User: The target is a Class II aldolase/adducin N-terminal domain-containing protein from Agaricomycetes.

Target sequence: MPSLPFTLTAGVRTSDKVYIAPSGVQKERIQPTHIFVLPYPQSLTPDNDRRFLRRPTATLKESACTPLFWNAFDLRSAGSCIHTHSQNAVLATLLWTGPVFKISHQMIKGVRIGGTGQALSYLDTLEVPIIENTPNEEDLKDSMAEAMIKYPAAAGVLVRCHGVYVWGNDWEKAKTQTECLDYLFEIAVKMKLAGLPVLQGENAVTA

Starting nanobody, numbered sequentially along the chain: EVQLVESGGGVVQPGGSLRLSCVASRILVRNTIMAWYRQTPGNQRDWLATILKDGDAAYADSVKGRFTVSRDNAKNTVYLQMNSLRPEDTALYYCRDNTREYWGQGTLVTVSS

A model of the two together, with the target as the first chain:
């Protein structure tokens, strides 16, 4: 049986709708009829329920990540937000014990400022805030929002010992940014374990 | 149930100032991430400013230096002080409880020469 190294789940937003994957369905078995469609923007009902334009059959539920995807839509005007349990992201949250992951590396130019802006310069330092995990994923909404506000240049938020949320202007850009950040987490982890400086050597452009 | 009531909108000359108020009921603004957004016809709501539970504030680049978000916990009210107003600031302004995703009804600001 091949390993399932991480679950990739996503929300996609258009000008007036949000599309959310179901929870509890294996990714390779998700069909178009399994997708939840919601109006955007919307206020929650008085009972904190979401309104739907389309619900799959009664046995499916929308992803528990939905309130966190909504942060990306509301706070960054993002067109997509992706969540993954990548081993590289998890390891980064364990080796960087403080509230922020930082790296200086030429490949950071693949990351957009704020997830949706201009590309970072290779001379910059990439920062990704790390928030503490909670038993229920929806309880991360406020801490993710606070991190996004305090780190306006961040294109993602790491969750301690759990994974990462990454957003972009559309699905393809969010996916490309997820791949770029995953590469950066991997190289940073390897460098830190090898005793190589993650910041200073990468920022020094000397002849 | 939660209500957010915006007020203080109106007509103002370019370069002028306005202060918007958002009075909350059935939540405590000190325990809530509160935000201001604006919307022009045919466009999405644009984030402007957020005040965090600890009182720290952040701003969109388009308003940084001109707008200030603040709150009065005793009055359970969030404010948006808008200075150096420009015609492009004309919009419907919304207060939002980011934690619970509630929106106010909005207050109209018109900046016209």
């Amino acid at each position: 049986m091949p390993s399932l190294p991480f679950t990739l789940t996503a929300g996609v937003r258009t000008s007036d709708k949000v599309y959310i994957a179901p929870s509890g369905v294996q990714k390779e078995r998700i069909q178009p009829t399994h997708i939840f469609v919601l109006p955007y923007p919307q206020s929650l009902t008085p009972d904190n329920d979401r309104r739907f334009l389309r619900r799959p059959t009664a046995t499916l539920k929308e992803s528990a990540c939905t309130p966190l995807f909504w942060n990306a839509f509301d706070l960054r005007s993002a067109g997509s937000c992706i969540h993954t349990h990548s081993q590289n992201a998890v390891l980064a949250t364990l080796l960087w014990t403080g509230p922020v992951f930082k790296i200086s590396h030429q490949m950071i130019k693949g990351v957009r400022i704020g997830g949706t802006g201009q590309a970072l310069s290779y001379l910059d330092t990439l920062e990704v805030p790390i928030i503490e995990n909670t038993p229920n994923e929806e309880d991360l909404k406020d801490s993710m929002a606070e991190a996004m506000i305090k780190y306006p240049a961040a294109a993602g938020v790491l969750v301690r010992c759990h994974g990462v949320y990454v957003w972009g202007n559309d699905w393809e850009k969010a996916k490309t940014q997820t791949e770029c950040l995953d590469y950066l987490f991997e190289i940073a982890v390897k460098m830190k374990l090898a005793g190589l400086p993650v910041l200073q050597g990468e920022n020094a452009v000397t002849a | 149930e939660v209500q957010l009531v915006e007020s203080g909108g109106g007509v103002v000359q370019p370069g002028g100032s306005l202060r918007l108020s958002c009075v909350a009921s059935r939540i405590l603004v000190r325990n809530t991430i509160m935000a201001w957004y604006r919307q022009t016809p045919g466009n999405q709501r644009d984030w402007l400013a957020t005040i965090l539970k600890d009182g720290d504030a952040a701003y969109a680049d388009s308003v940084k230096g001109r707008f200030t978000v603040s709150r009065d916990n005793a009055k359970n009210t969030v404010y948006l002080q808008m200075n150096s107003l420009r015609p492009e600031d004309t919009a419907l302004y919304y207060c939002r409880d980011n934690t619970r995703e509630y929106w106010g009804q909005g207050t109209l600001v018109t900046v016209s020469s």

Every effect described here is judged from a predicted structure, so structures and outcomes alike are computed rather than measured.

What does Y102H do in the nanobody's CDR3?

Model: This mutant ranks better than the starting design and becomes the current lead. Tyr102 rests against the target's Leu44, whereas His102 lies against the neighbouring Ser43. The smaller ring may fit more easily beside this target loop, though the change of partner does not establish why.

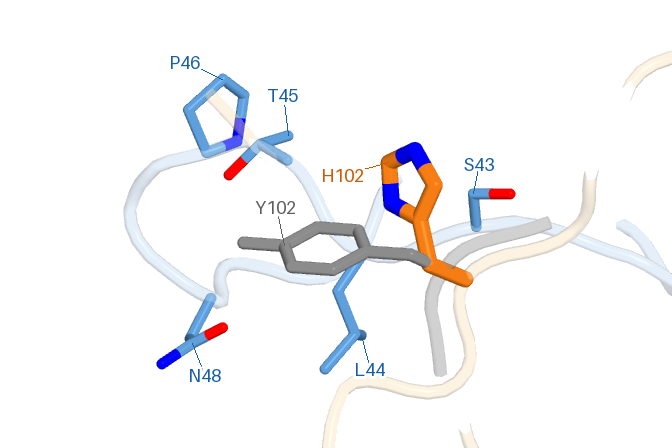
Y102H beside the target's loop from Ser43 to Asn48, with the old side chain in gray, the new one in orange and target residues in blue. Throughout, dashed lines are the polar contacts of just the one model drawn; the text follows the consensus of the predictions, so the two can differ.

User: With His102 in place, what about K53N in CDR2?

Model: It ranks far worse than the current lead. Lys53 forms a salt bridge with the target's Asp142, and with asparagine there the complex cannot be modelled reliably. A shorter, neutral amide cannot replace that charge pairing, which probably helps anchor CDR2 on this acidic helix. Lys53 stays.

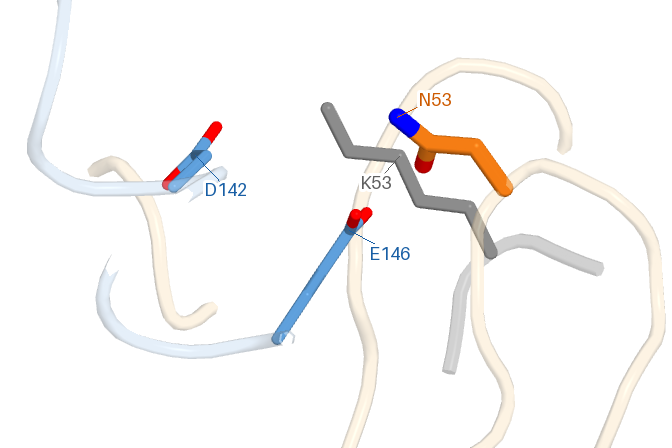
K53N with the target's Asp142 and Glu146.

User: How does D54S/E101L fare?

Model: This mutant is expected to be a much weaker binder and is set aside. In the current lead, Asp54 of CDR2 pairs with the target's Lys150. Glu101 of CDR3 forms salt bridges with the target's Arg50 and Lys141 while lying against Leu44 and Trp70.

The mutant has no dependable binding arrangement. Both substitutions remove a negative charge facing basic residues, a plausible cause, but their shares of the loss cannot be separated.

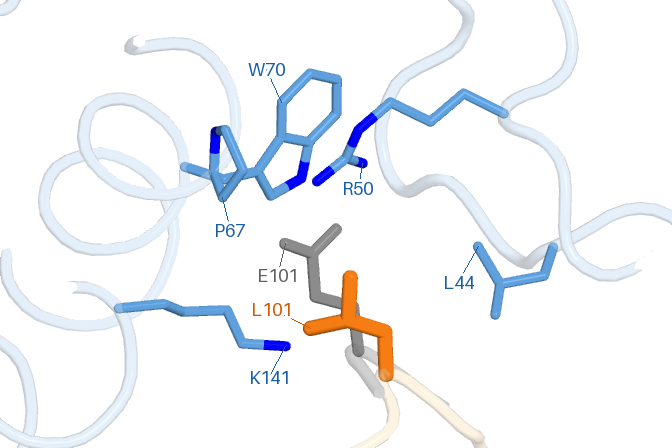
E101L among the target's Leu44, Arg50, Pro67, Trp70 and Lys141.

User: What happens with N98D, also in CDR3?

Model: The ranking is far worse, so Asn98 is retained. Its amide hydrogen-bonds to the target's Asp142, while the aspartate version yields no trustworthy model of the complex. The two side chains have nearly the same shape, which points to chemistry: aspartate loses the hydrogen bond donor and would put one negative charge beside another.

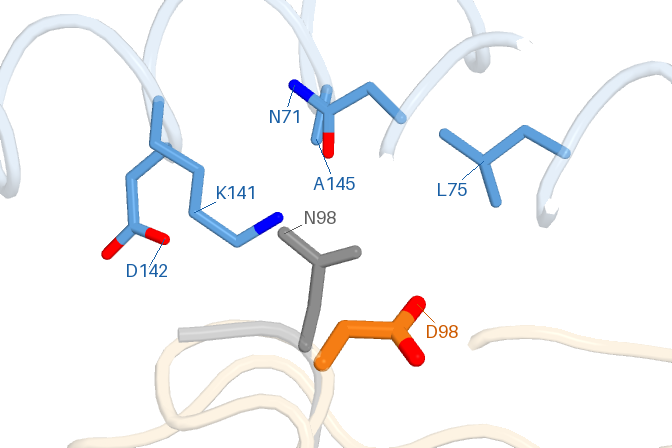
N98D with the target's Asn71, Leu75, Lys141, Asp142 and Ala145.

User: And R100T, in the same loop?

Model: R100T ranks far worse and is not kept. Arginine and threonine both only graze the target's Leu44 and Asn48, so direct contacts explain little.

Elsewhere, the binder's Glu1, Leu52 and Thr99 lose their packing against the target's Pro46, Ile149 and Asp142, respectively. The binder's Asn98 gains a backbone hydrogen bond to Lys141, and Glu101 now meets Gln42. These scattered changes suggest that Arg100 helps set the shape of CDR3 or the way the nanobody sits.

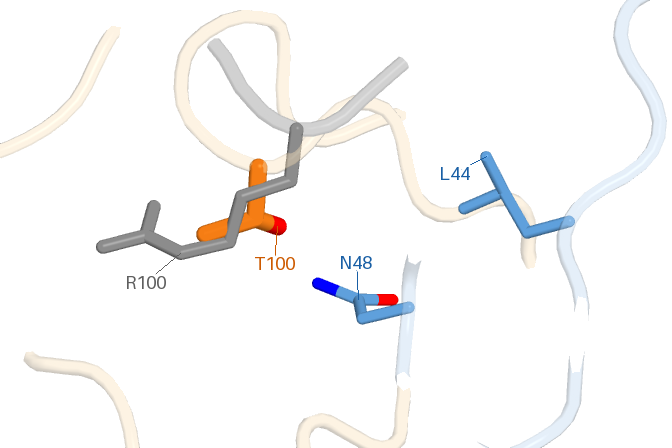
R100T near the target's Leu44 and Asn48.

User: What is the outcome for D56G/H102Y?

Model: A much weaker binder is expected, and the current lead stands. Asp56 in CDR2 lightly touches the target's Lys150, whereas Gly56 makes no consistent contact. Position 102 leaves the target's Ser43, and the restored tyrosine rests on Leu44 and hydrogen-bonds to Asn48 and the Thr45 backbone.

Those added bonds do not rescue the mutant. Losing an acid near Lys150 may hurt, as may undoing the earlier histidine gain, but D56G is not tested alone on the current lead.

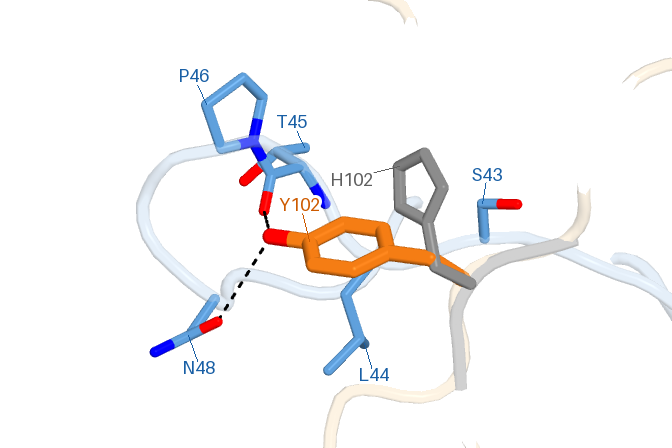
H102Y alongside the target's Ser43, Leu44, Thr45, Pro46 and Asn48.

User: How about N31K/A57T?

Model: The pair ranks better, and both substitutions join His102 in the current lead. Neither position 31 in CDR1 nor position 57 in CDR2 holds a lasting contact with the target, before or after. The contacts therefore leave the gain unexplained, and neither substitution can be credited individually.

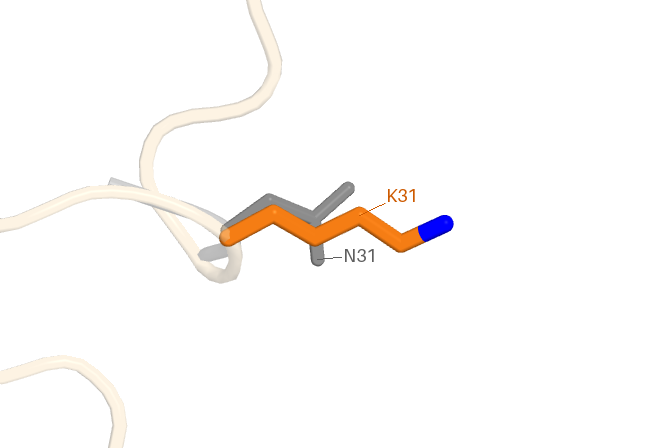
N31K, with no target residue near enough to be drawn.

User: What does T99Y do to that design's CDR3?

Model: It is expected to make a far weaker binder, so threonine remains. Thr99 nestles against the target's Glu138 and Asp142 and hydrogen-bonds to Asp142. With tyrosine, no credible placement of the nanobody emerges. Tyrosine also has a hydroxyl, but carries it at the end of a large ring, probably too far out for the same bond and too bulky for the space.

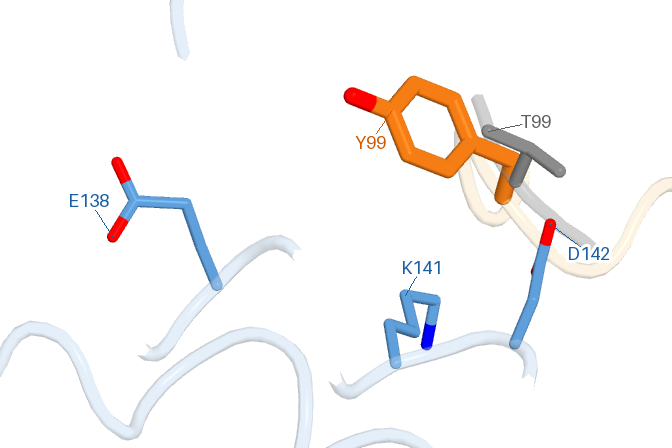
T99Y with the target's Glu138, Lys141 and Asp142.

User: What about A58G in CDR2?

Model: This mutant is expected to be a stronger binder and takes over as the current lead. Alanine and glycine both just brush the target's Ile149, and the new contacts appear elsewhere. The binder's framework residues Tyr37 and Trp47 gain packing against the target's Asp74 and Leu75, respectively, and Asp56 settles against Lys150. Removing the methyl group, or freeing the backbone, may let this face of the nanobody sit closer.

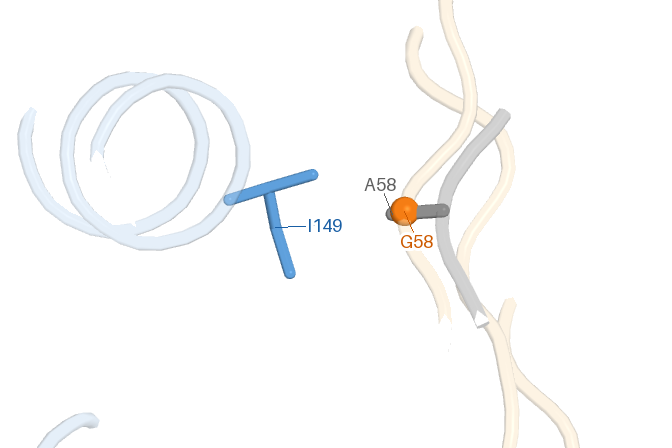
A58G near the target's Ile149.

User: With Gly58 carried forward, does T57S change anything?

Model: It ranks about the same, and the current lead keeps Thr57. Either side chain now makes only glancing contact with the target's Ile149. Threonine's extra methyl group seems to matter little at this edge of the interface.

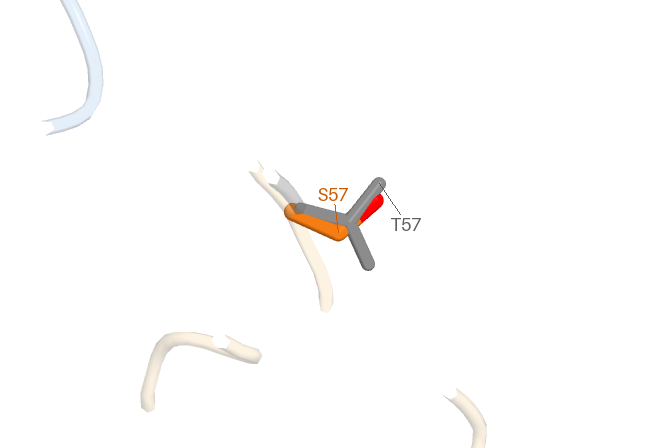
T57S, shown without target residues because none lies close enough.

User: And T50P, at the start of CDR2?

Model: Proline ranks worse and is not adopted. Like Thr50, it lies against the target's Ile149, but the binder's Trp47 loses its own contact with Ile149 and Asp56 no longer packs against Lys150. A new contact between the binder's Ile33 and the target's Ala145 does not compensate. Proline restricts the backbone and lacks an amide hydrogen, so it may distort the strand that positions these neighbours.

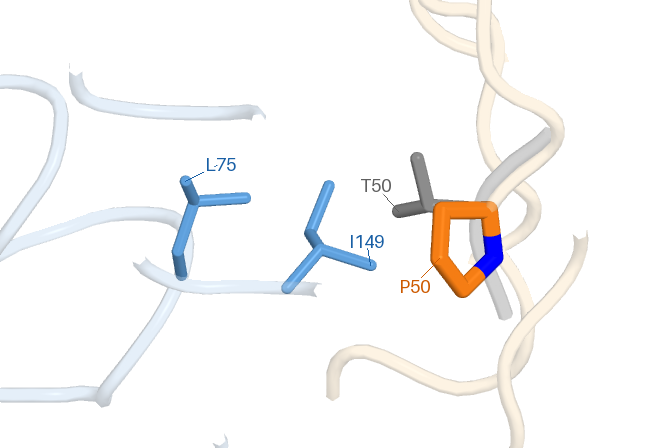
T50P with the target's Leu75 and Ile149.

User: How does E101D compare with the current lead?

Model: It is expected to be a weaker binder, so Glu101 stays. Aspartate keeps the salt bridge to the target's Lys141 but loses the one to Arg50, along with the packing on Leu44 and Trp70. It instead touches Gln42 and sits near the like-charged Asp74.

The binder also loses the hydrogen bonds from Asn98 to Asp142 and from the Trp103 backbone to Ser43, plus Glu1's contact with Pro46. Charge alone appears insufficient: glutamate's extra methylene probably provides the reach to engage both basic residues.

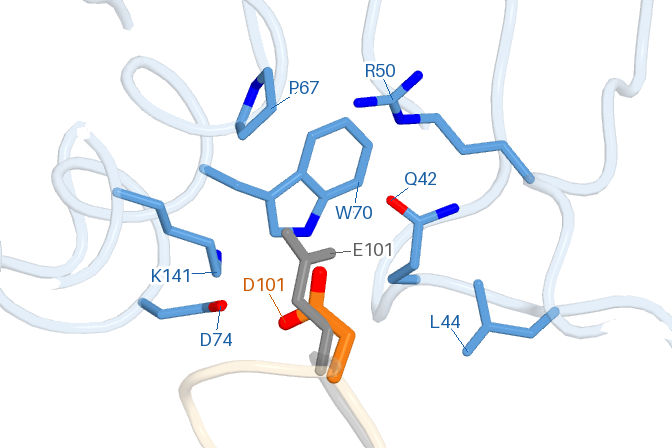
E101D among the target's Gln42, Leu44, Arg50, Pro67, Trp70, Asp74 and Lys141.

User: What is the effect of T99I?

Model: T99I ranks worse, leaving the current lead unchanged. Isoleucine preserves threonine's packing against the target's Glu138 and Asp142 but cannot hydrogen-bond to Asp142. Taken with the larger loss for tyrosine, this suggests that the position needs both a compact shape and a well-placed hydroxyl.

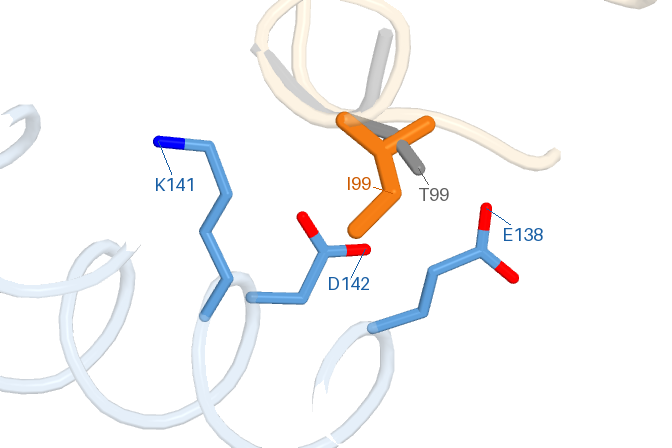
T99I beside the target's Glu138, Lys141 and Asp142.

User: What about E101W?

Model: Tryptophan is expected to give a much weaker binder and is dropped. Glu101 links the target's Arg50 and Lys141 while packing against Leu44 and Trp70, and without it here the predicted complex is too uncertain to read contacts from. A bulky neutral ring cannot form either salt bridge and may crowd the site. The leucine and aspartate mutants also fit a need for a long, acidic side chain, although leucine comes with a second substitution.

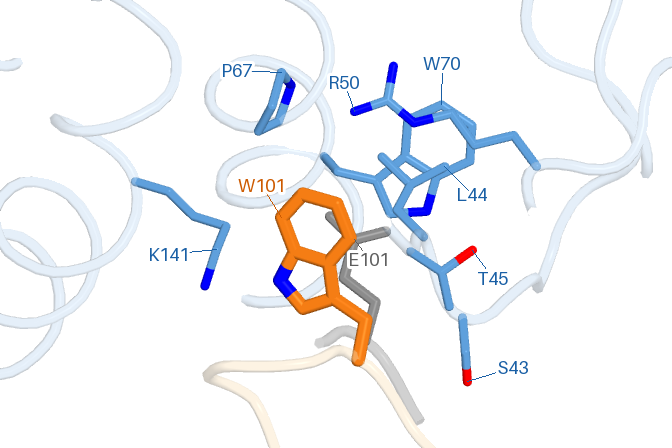
E101W with the target's Ser43, Leu44, Thr45, Arg50, Pro67, Trp70 and Lys141.

User: And H102S?

Model: The ranking is essentially unchanged, and His102 is kept. In the current lead, histidine only skims the target's Ser43 and Leu44, and serine skims Ser43 alone. The histidine ring therefore seems dispensable, and its earlier advantage may have come from removing tyrosine's bulk.

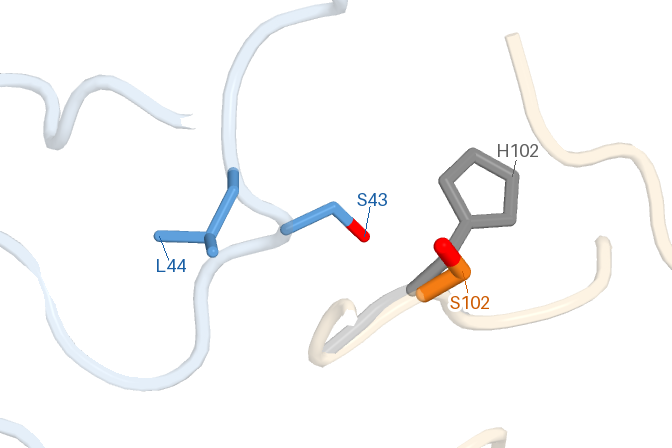
H102S next to the target's Ser43 and Leu44.

User: Which design is best overall, and what does this target want from a binder?

Model: The best is N31K/A57T/A58G/Y102H, which ranks far better than the starting nanobody and has a confidently predicted interface.

Its sequence is: EVQLVESGGGVVQPGGSLRLSCVASRILVRKTIMAWYRQTPGNQRDWLATILKDGDTGYADSVKGRFTVSRDNAKNTVYLQMNSLRPEDTALYYCRDNTREHWGQGTLVTVSS

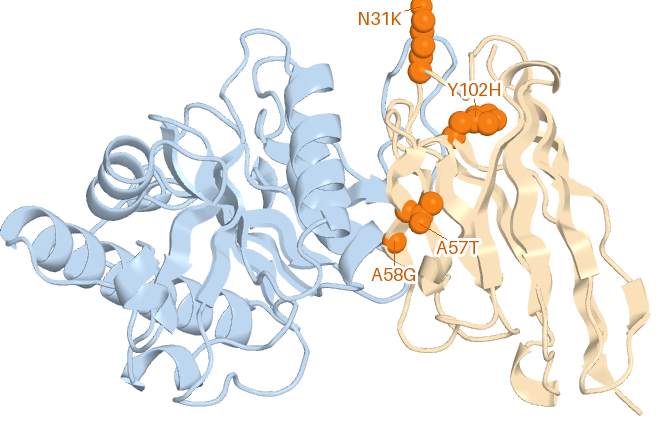
The whole final complex, with the target in pale blue, the binder in pale orange and side chains that differ from the start as orange spheres.

The predictions favor keeping a precise polar core. The binder's Glu101 supplies an acid long enough to reach both Arg50 and Lys141 on the target. Around the target's Asp142, they favor a positive charge at binder position 53, a neutral amide at 98 and a small hydroxyl-bearing side chain at 99. Acids at 54 and 56 pair with the target's Lys150, though neither is tested alone.

Around that core, the binder's Trp47, Thr50 and Leu52 cover the target's Ile149, while Tyr37 and Arg96 hold Asp74. Of these, only position 50 is varied. The predictions also favor keeping Arg100 despite its faint contact, and placing glycine at 58, with histidine or serine at 102 and threonine or serine at 57.

They argue against an acid at 98, bulky or nonpolar replacements at 99, a shorter or uncharged residue at 101, and proline at 50. The predicted gains all come from the margins of the interface or beyond, with its salt bridges left intact.